The target was ketohydroxyglutarate aldolase from the Terrabacteria group, possibly a single domain of it.

Target sequence: MEDIGVIVTVDDAYLTRIAEVSAALRANGMHIDQALDDIGVITGSIAGTDSRSLANVEGVKAVEPERSFQLPPSDSPIQ

Starting nanobody: EVQLVESGGGLVQPGGSLRLSCAASGFTFSGSPMGWFRQAPGQEREFVALIGPNPSDTDYEDSAKGRFTISRDNAKNTVYLQMNSLKPEDTGVYFCAAYVLDESVDKVKTYWGQGTQVTVSS

Modelled complex:
């Protein structure tokens, strides 16, 4: 099962509490790579079946795929 | 109406142990992930530990690994944090967190307890 890279934008009201939003995202299945406090962005990955639940987490403004076009791992690489 | 009540904090010497408890009510405890945070004065709340609805699904911040154990008792609606080998750096107010789906707005909200003070004096 491949995880999907995601970029989470934190609600403006939660910018001073990004660690709390990050933990809520982890509790809802996100593996956190980076929390970029200055711009209110949290990056990471989640199993594809769980990605919609992240948008419902308190403090989350938006959830977007991290560059959704990525060559499949071994399926169709054209190098 | 979600209530989280922490207990078990106190003053302890370095190397000591404490067991924190968080009694929960007002929501379906067994279906909600739970966590512990701590906050030193002048700092943001820092993540300590999480436990999923499945009690074996746990996660810890790096400095807590090997020293702290989060657990839950769904029959008692209680989450615990066993803290061993305590250090002065562990000093702070420890908060219980619950991640609860609020169906009225279709959002997973984070609820916090009032906190319990842990002081590790050198």
């Amino acid at each position: 099962m491949e995880d999907i890279g995601v970029i989470v934008t934190v609600d403006d009201a939660y910018l001073t509490r990004i660690a709390e939003v990050s933990a809520a995202l982890r509790a809802n299945g996100m593996h956190i790579d980076q929390a970029l406090d200055d711009i209110g962005v949290i990056t990471g990955s989640i199993a594809g079946t769980d990605s919609r639940s992240l948008a419902n987490v308190e403090g989350v403004k938006a959830v977007e795929p991290e560059r959704s076009f990525q060559l499949p791992p071994s399926d169709s690489p054209i190098q | 109406e979600v209530q989280l009540v922490e207990s078990g904090g106190g003053l302890v010497q370095p190397g000591g142990s404490l067991r924190l408890s968080c009694a929960a009510s007002g929501f379906t405890f067994s279906g909600s992930p739970m966590g512990w945070f701590r906050q030193a004065p002048g700092q943001e709340r820092e993540f300590v530990a999480l436990i999923g609805p499945n009690p074996s699904d746990t996660d810890y911040e790096d400095s807590a690994k090997g020293r702290f154990t989060i657990s839950r008792d769904n029959a008692k609606n209680t989450v615990y944090l066993q803290m061993n080998s305590l250090k002065p750096e562990d000093t702070g107010v420890y908060f219980c967190a619950a991640y609860v789906l609020d169906e009225s707005v279709d959002k997973v909200k984070t609820y916090w307890g009032q906190g319990t003070q842990v002081t590790v004096s050198s």

Every structure here was computed rather than measured, so take each effect on binding as a prediction.

The first trial made the edits P33A/D59G/D106K in the starting nanobody, our initial baseline. The binder's P33 rested on target A27, D59 formed a salt bridge with target R26, and D106 grazed target N56. My read of the prediction: probably a large loss in affinity. No reliable binding mode emerged, perhaps because both the proline ring and the charge pairing were gone.

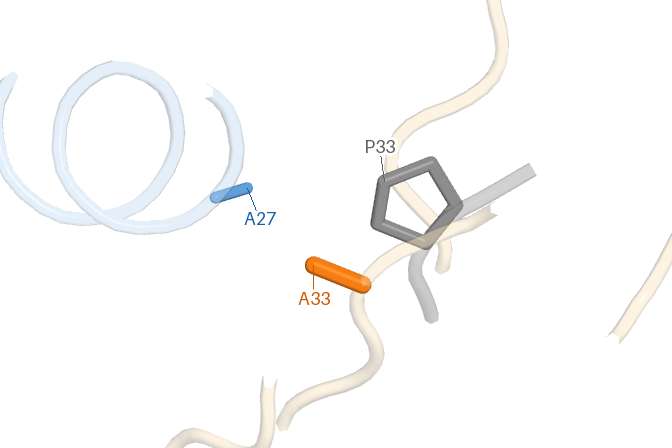
P33A beside target A27, with the old side chain gray, the new one orange and the target blue. Each close-up shows one of several predicted models, with close polar atoms joined by dashes; only those that persist from model to model count as bonds in the text.

Trial 2 changed the same neighbors of target A27, R26 and N56 with P33V/D59E/D106P. This variant was predicted to perform far worse than the baseline and could not be placed with confidence. Keeping a negative charge at 59 was not enough in this combination.

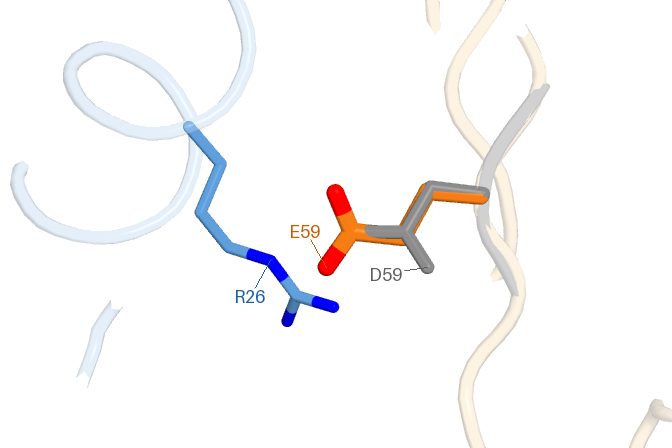
D59E near target R26, with the variant laid onto the baseline's pose.

Trial 3 was G52Q/K107L/V108F. The binder's G52 had no steady partner, K107 lay against target N56, and V108 made backbone-to-backbone hydrogen bonds with target N56 and E58. Modelled in complex, the variant seemed a stronger binder, and it became the baseline. Q52 hydrogen-bonded to the backbone of target R26, and L107 touched both target N56 and E58. F108 kept the backbone bonds while adding contact with target N28 and V57. Each edit added something, so I couldn't credit any one alone.

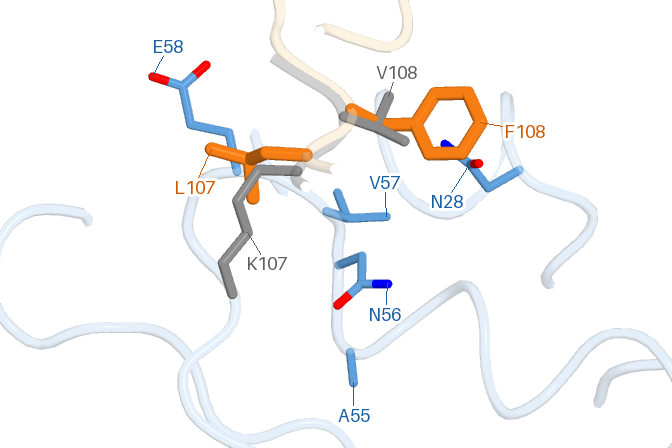
V108F and K107L with target N28, N56, V57 and E58.

Trial 4 tried L50Q/F108W/T110R. The binder's L50 sat against target R26 and A27, F108 covered target N28 and V57, and the backbone of T110 bonded to target E58. The edits greatly weakened predicted binding, leaving no trustworthy complex. Tryptophan may have been too bulky at 108, though the other edits could also have been responsible.

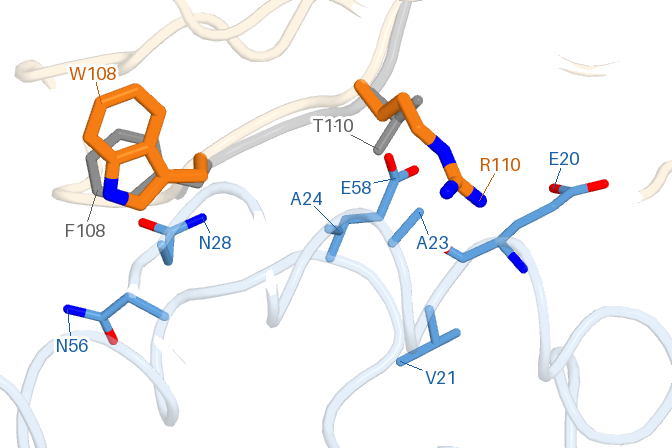
F108W and T110R overlaid on the baseline's pose, near target E20, N28, N56 and E58.

In trial 5, Y99H/L107K/F108D replaced the tyrosine lying across target A23, A24 and A27, plus both residues running along target N56 to E58. The set fell far below the baseline in predicted binding, with no dependable placement. Those alanines offer only methyl side chains, and I suspect the polar replacements suited them and target V57 poorly.

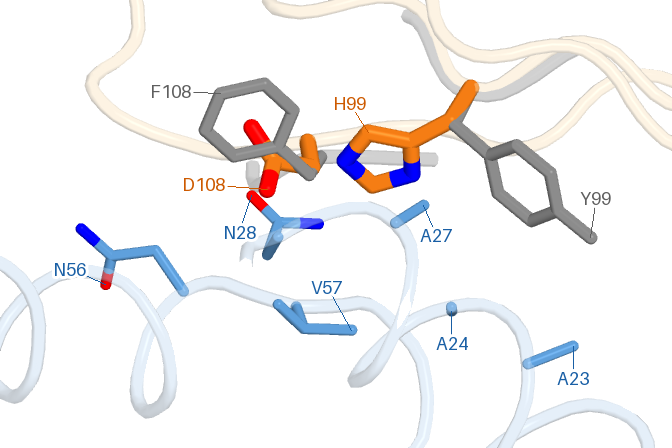
Y99H and F108D on the baseline's pose, with target A23, A24, A27, N28 and V57.

Trial 6, P33W/Y99F/D106Q, edited two binder residues touching target A27 and one brushing target N56. I read the computed result as a probable steep drop in affinity. There was no firm structure to inspect, but tryptophan could have crowded the place where a compact proline met the helix.

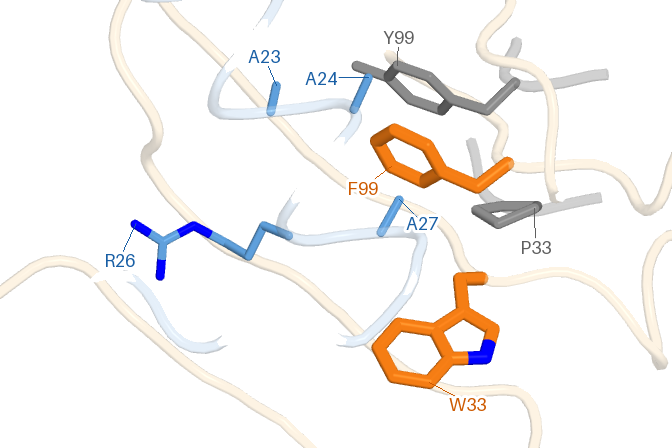
Y99F and P33W beside target A23, A24, R26 and A27.

Trial 7, D59T/Y99M/D106N, changed the salt bridge to target R26, the ring over the target's alanines and the light touch on target N56. The variant was expected to perform far worse than the baseline, and its position was uncertain. Losing the charge and the flat ring together was a plausible cause.

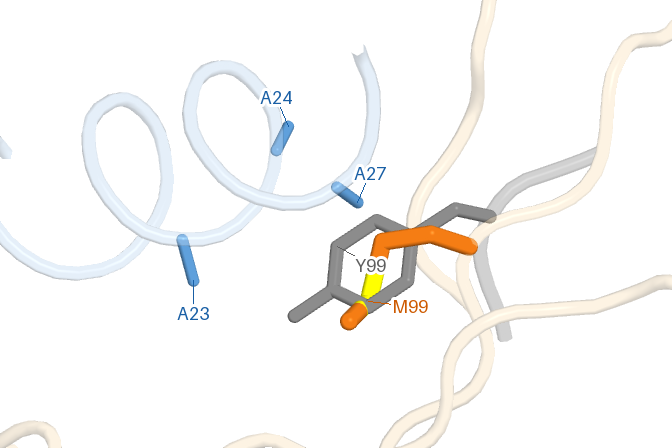
Y99M facing target A23, A24 and A27.

Trial 8 was Y99F/D106N/F108P, again editing the residues by the target's alanines and N56, along with the backbone partner of target N56 and E58. In the model it seemed a weaker binder. F99 kept the alanine contacts and N106 gained a backbone hydrogen bond to target N56. However, P108 lost the backbone pairing, and binder L107 and T110 let go of target E58. Proline has no amide hydrogen to donate, which probably helped undo the pairing.

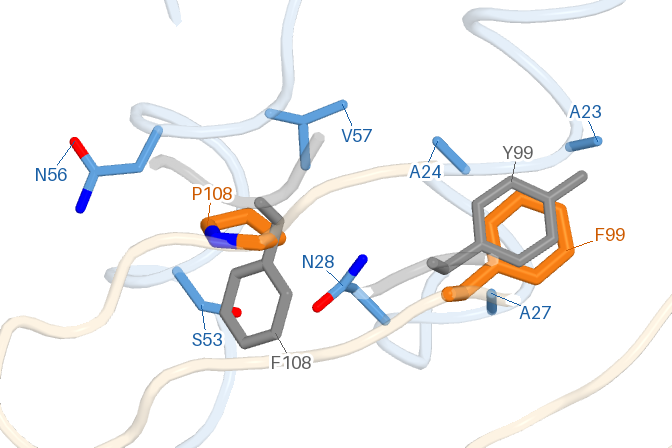
F108P and Y99F with target A23, A24, A27, N56 and V57.

Trial 9 brought Q52V/Y99L/F108Y. The binder's Q52 had bonded to target R26, Y99 had covered the alanines, and F108 had met target N28 and V57. Computed binding weakened sharply, and no convincing arrangement appeared. Valine cannot make glutamine's side-chain hydrogen bond, which may have been part of the cost.

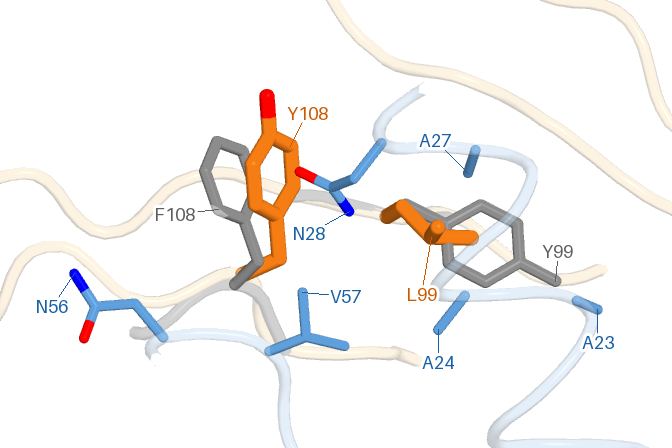
F108Y and Y99L superimposed on the baseline's pose, near target A24, A27, N28 and V57.

In trial 10, L50D/L107H/T110R altered the leucine on target R26 and A27, the leucine on target N56 and E58, and the threonine bonded to target E58. The set underperformed the baseline in the prediction. Yet D50 formed a salt bridge with target R26, and R110 formed them with target E20 and E58. Meanwhile H107 lost target E58, Q52 lost its bond to target R26, and F108 lost its backbone bond to target N56. Apparently the new charge pairs did not repay the disturbed fit.

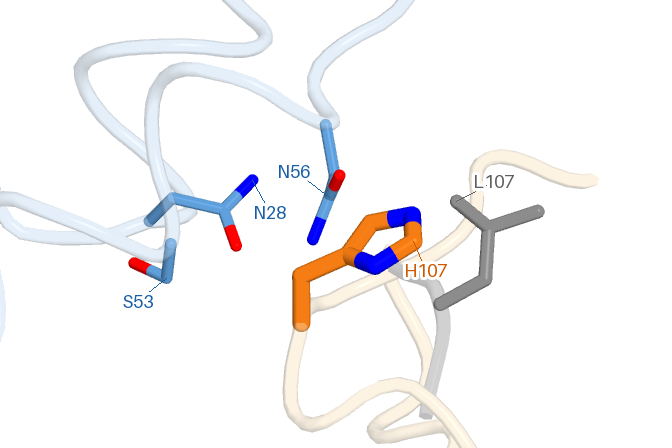
L107H near target N28, S53 and N56, with the old binder laid onto the new pose.

Trial 11, L50V/Q52Y/D106Y, changed two binder residues contacting target R26 and the one skimming target N56. My reading was a probable large loss in predicted affinity. The complex was too uncertain to explain it, though reshaping two neighbors of R26 at once may have spoiled the fit.

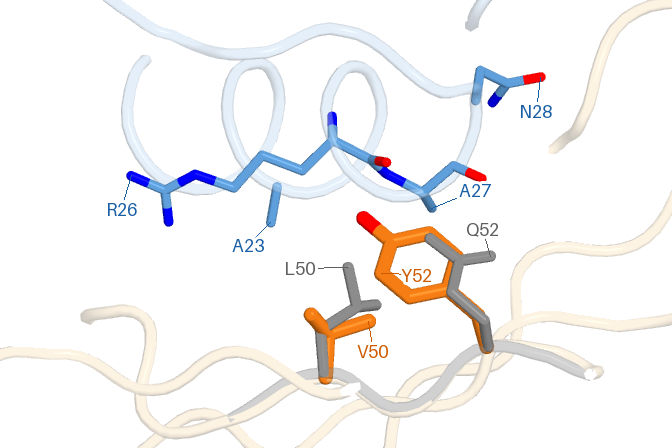
Q52Y and L50V placed on the baseline's pose, beside target A23, R26, A27 and N28.

Trial 12 was L101R/L107I/F108L. The binder's L101 had no consistent contact, while L107 and F108 lay along target N56 to E58, with F108 also on target N28. The variant was predicted to perform better, and it became the baseline. I107 and L108 preserved their predecessors' contacts, so an aromatic ring was unnecessary at 108. R101 added hydrogen bonds to target N28 and the backbone of target N56. Arginine's long, polar reach may have helped, although it was not tested alone.

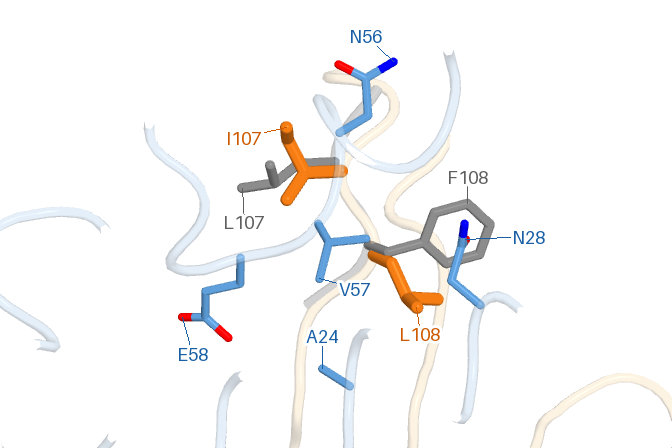
F108L and L107I with target N28, N56, V57 and E58.

Trial 13 made P53V/V100I/D106N. Neither P53 nor V100 steadily touched the target, and D106 by now hydrogen-bonded to target N56. The modelled variant seemed a stronger binder, and all three edits were carried forward. V53 and I100 still had no steady partners, and N106 only brushed target N56, so the contacts did not explain the gain.

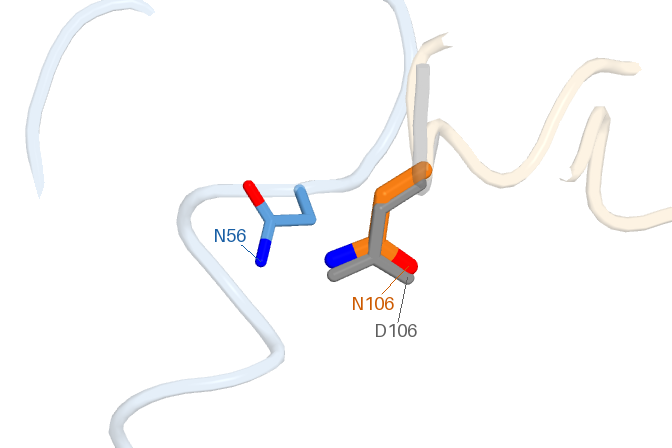
D106N beside target N56.

Trial 14, R101Y/N106G/L108I, edited the arginine bonded to target N28, the asparagine near target N56 and the leucine on target N28 and V57. Together they weakened predicted binding. I108 kept the same contacts, but Y101 found no steady partner and binder I107 slipped off target N56. The missing bond to N28 was a likely contributor.

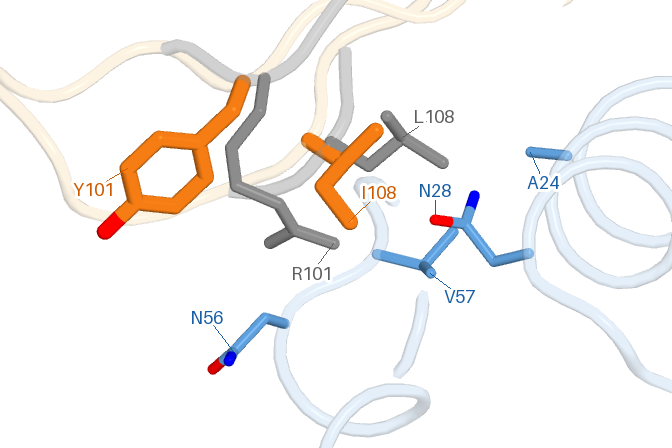
L108I and R101Y with target A24, N28, N56 and V57.

Trial 15 was P33W/L50Y/K109H. The binder's P33 and L50 shared target A27, L50 also met target R26, and K109 scarcely reached target E58. By computation the set stood far below the baseline, with no credible bound position. Two larger rings may have been too much for that stretch of helix.

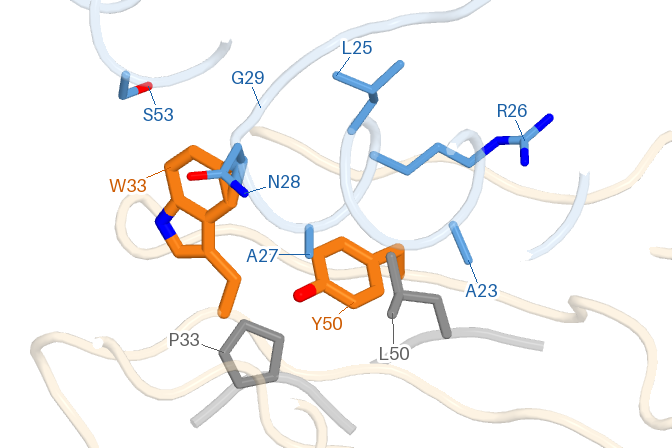
L50Y and P33W around target A23, R26, A27 and N28.

In trial 16, Y99F/I107L/L108Y changed the binder's cover for the target's alanines and its pair of residues along target N56 to E58. I took the prediction to mean a probable large loss in affinity. F99 and Y108 retained the old contacts, but L107 missed target E58 and R101 lost its bond to target N28. The bigger residue at 108 might have displaced the arginine, though these modest changes hardly explained so large a drop.

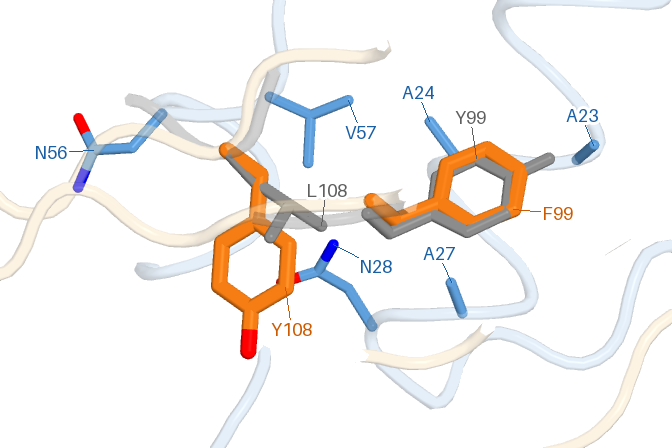
L108Y and Y99F against target A23, A24, A27, N28 and V57.

Trial 17, Y99H/I107N/T110V, replaced the tyrosine on the target's alanines, the isoleucine on target N56 and E58, and the threonine bonded to target E58. Its predicted performance was far worse than the baseline's. H99 kept only target A27, N107 kept only target N56, and V110 had no steady contact. Binder R101 lost target N28, while L108 lost target V57 and its backbone bond to target N56. The smaller polar residues may have loosened the whole CDR3 loop.

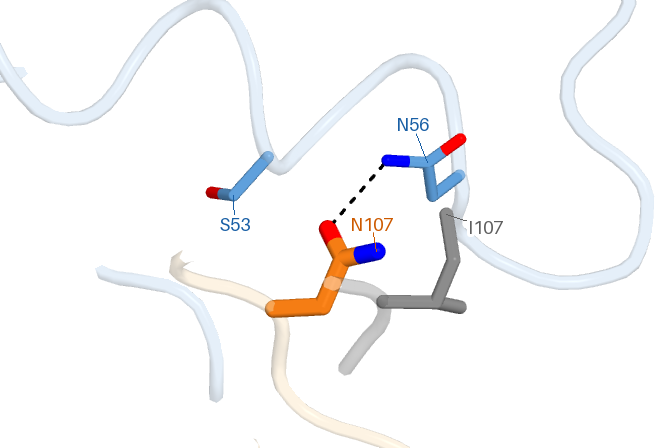
I107N near target S53 and N56, with the old binder overlaid on the new pose.

Trial 18 was L50F/Y99V/L108Y, at the binder positions facing target R26 and A27, the alanines, and target N28 and V57. The modelled complex suggested a weaker binder. All three new residues kept those contacts, with F50 adding target A23 and Y108 leaning on target N56. Elsewhere, R101 lost target N28, T110 traded target E58 for E20, and binder E44 came near the like-charged target D37. Those shifts may have outweighed the extra packing.

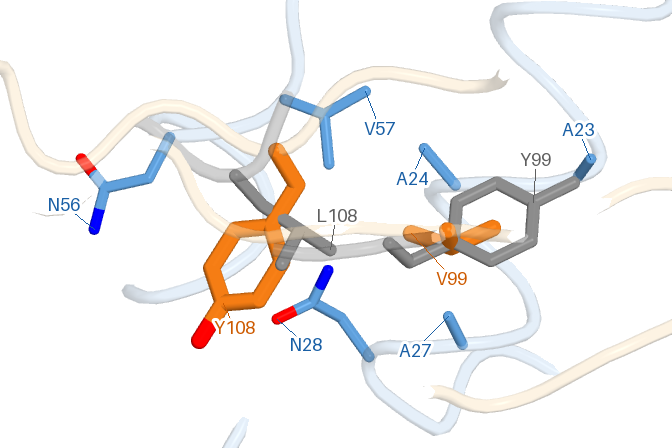
L108Y and Y99V with target A23, A24, A27, N28, N56 and V57.

The best design was therefore the one from trial 13. It carried G52Q/P53V/V100I/L101R/D106N/K107I/V108L and was predicted to bind far better than the start, through a confidently modelled interface.

Final sequence: EVQLVESGGGLVQPGGSLRLSCAASGFTFSGSPMGWFRQAPGQEREFVALIQVNPSDTDYEDSAKGRFTISRDNAKNTVYLQMNSLKPEDTGVYFCAAYIRDESVNILKTYWGQGTQVTVSS

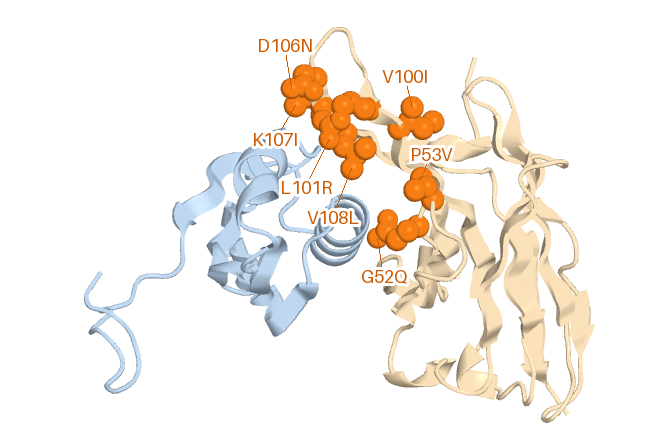
The whole final complex, with the target pale blue, the binder pale orange and the side chains that differ from the start as orange spheres.

So what did this target want? Since edits always came in groups, the preferences at single positions are inferences. On the target's helix, the predictions favored close, largely nonpolar packing: a compact P33 on A27, L50 on R26 and A27, and Y99 across A23, A24 and A27. The binder's framework aromatics F37, F47 and W112 supported that face.

Along the target's N56 to E58, they favored backbone hydrogen bonds from binder positions 108 and 110, with leucine or isoleucine at 107 and phenylalanine or leucine at 108. They also favored long hydrogen-bond donors nearby, with Q52 reaching the backbone of target R26 and R101 reaching target N28.

The predictions went against every set that replaced binder P33, L50, Y99 or T110. The same held for D59, although its salt bridge was not among the final contacts. They also disfavored sets with proline, aspartate, tyrosine or tryptophan at 108, or polar replacements at 107, and they did not reward new salt bridges that came at the expense of backbone bonds and snug packing.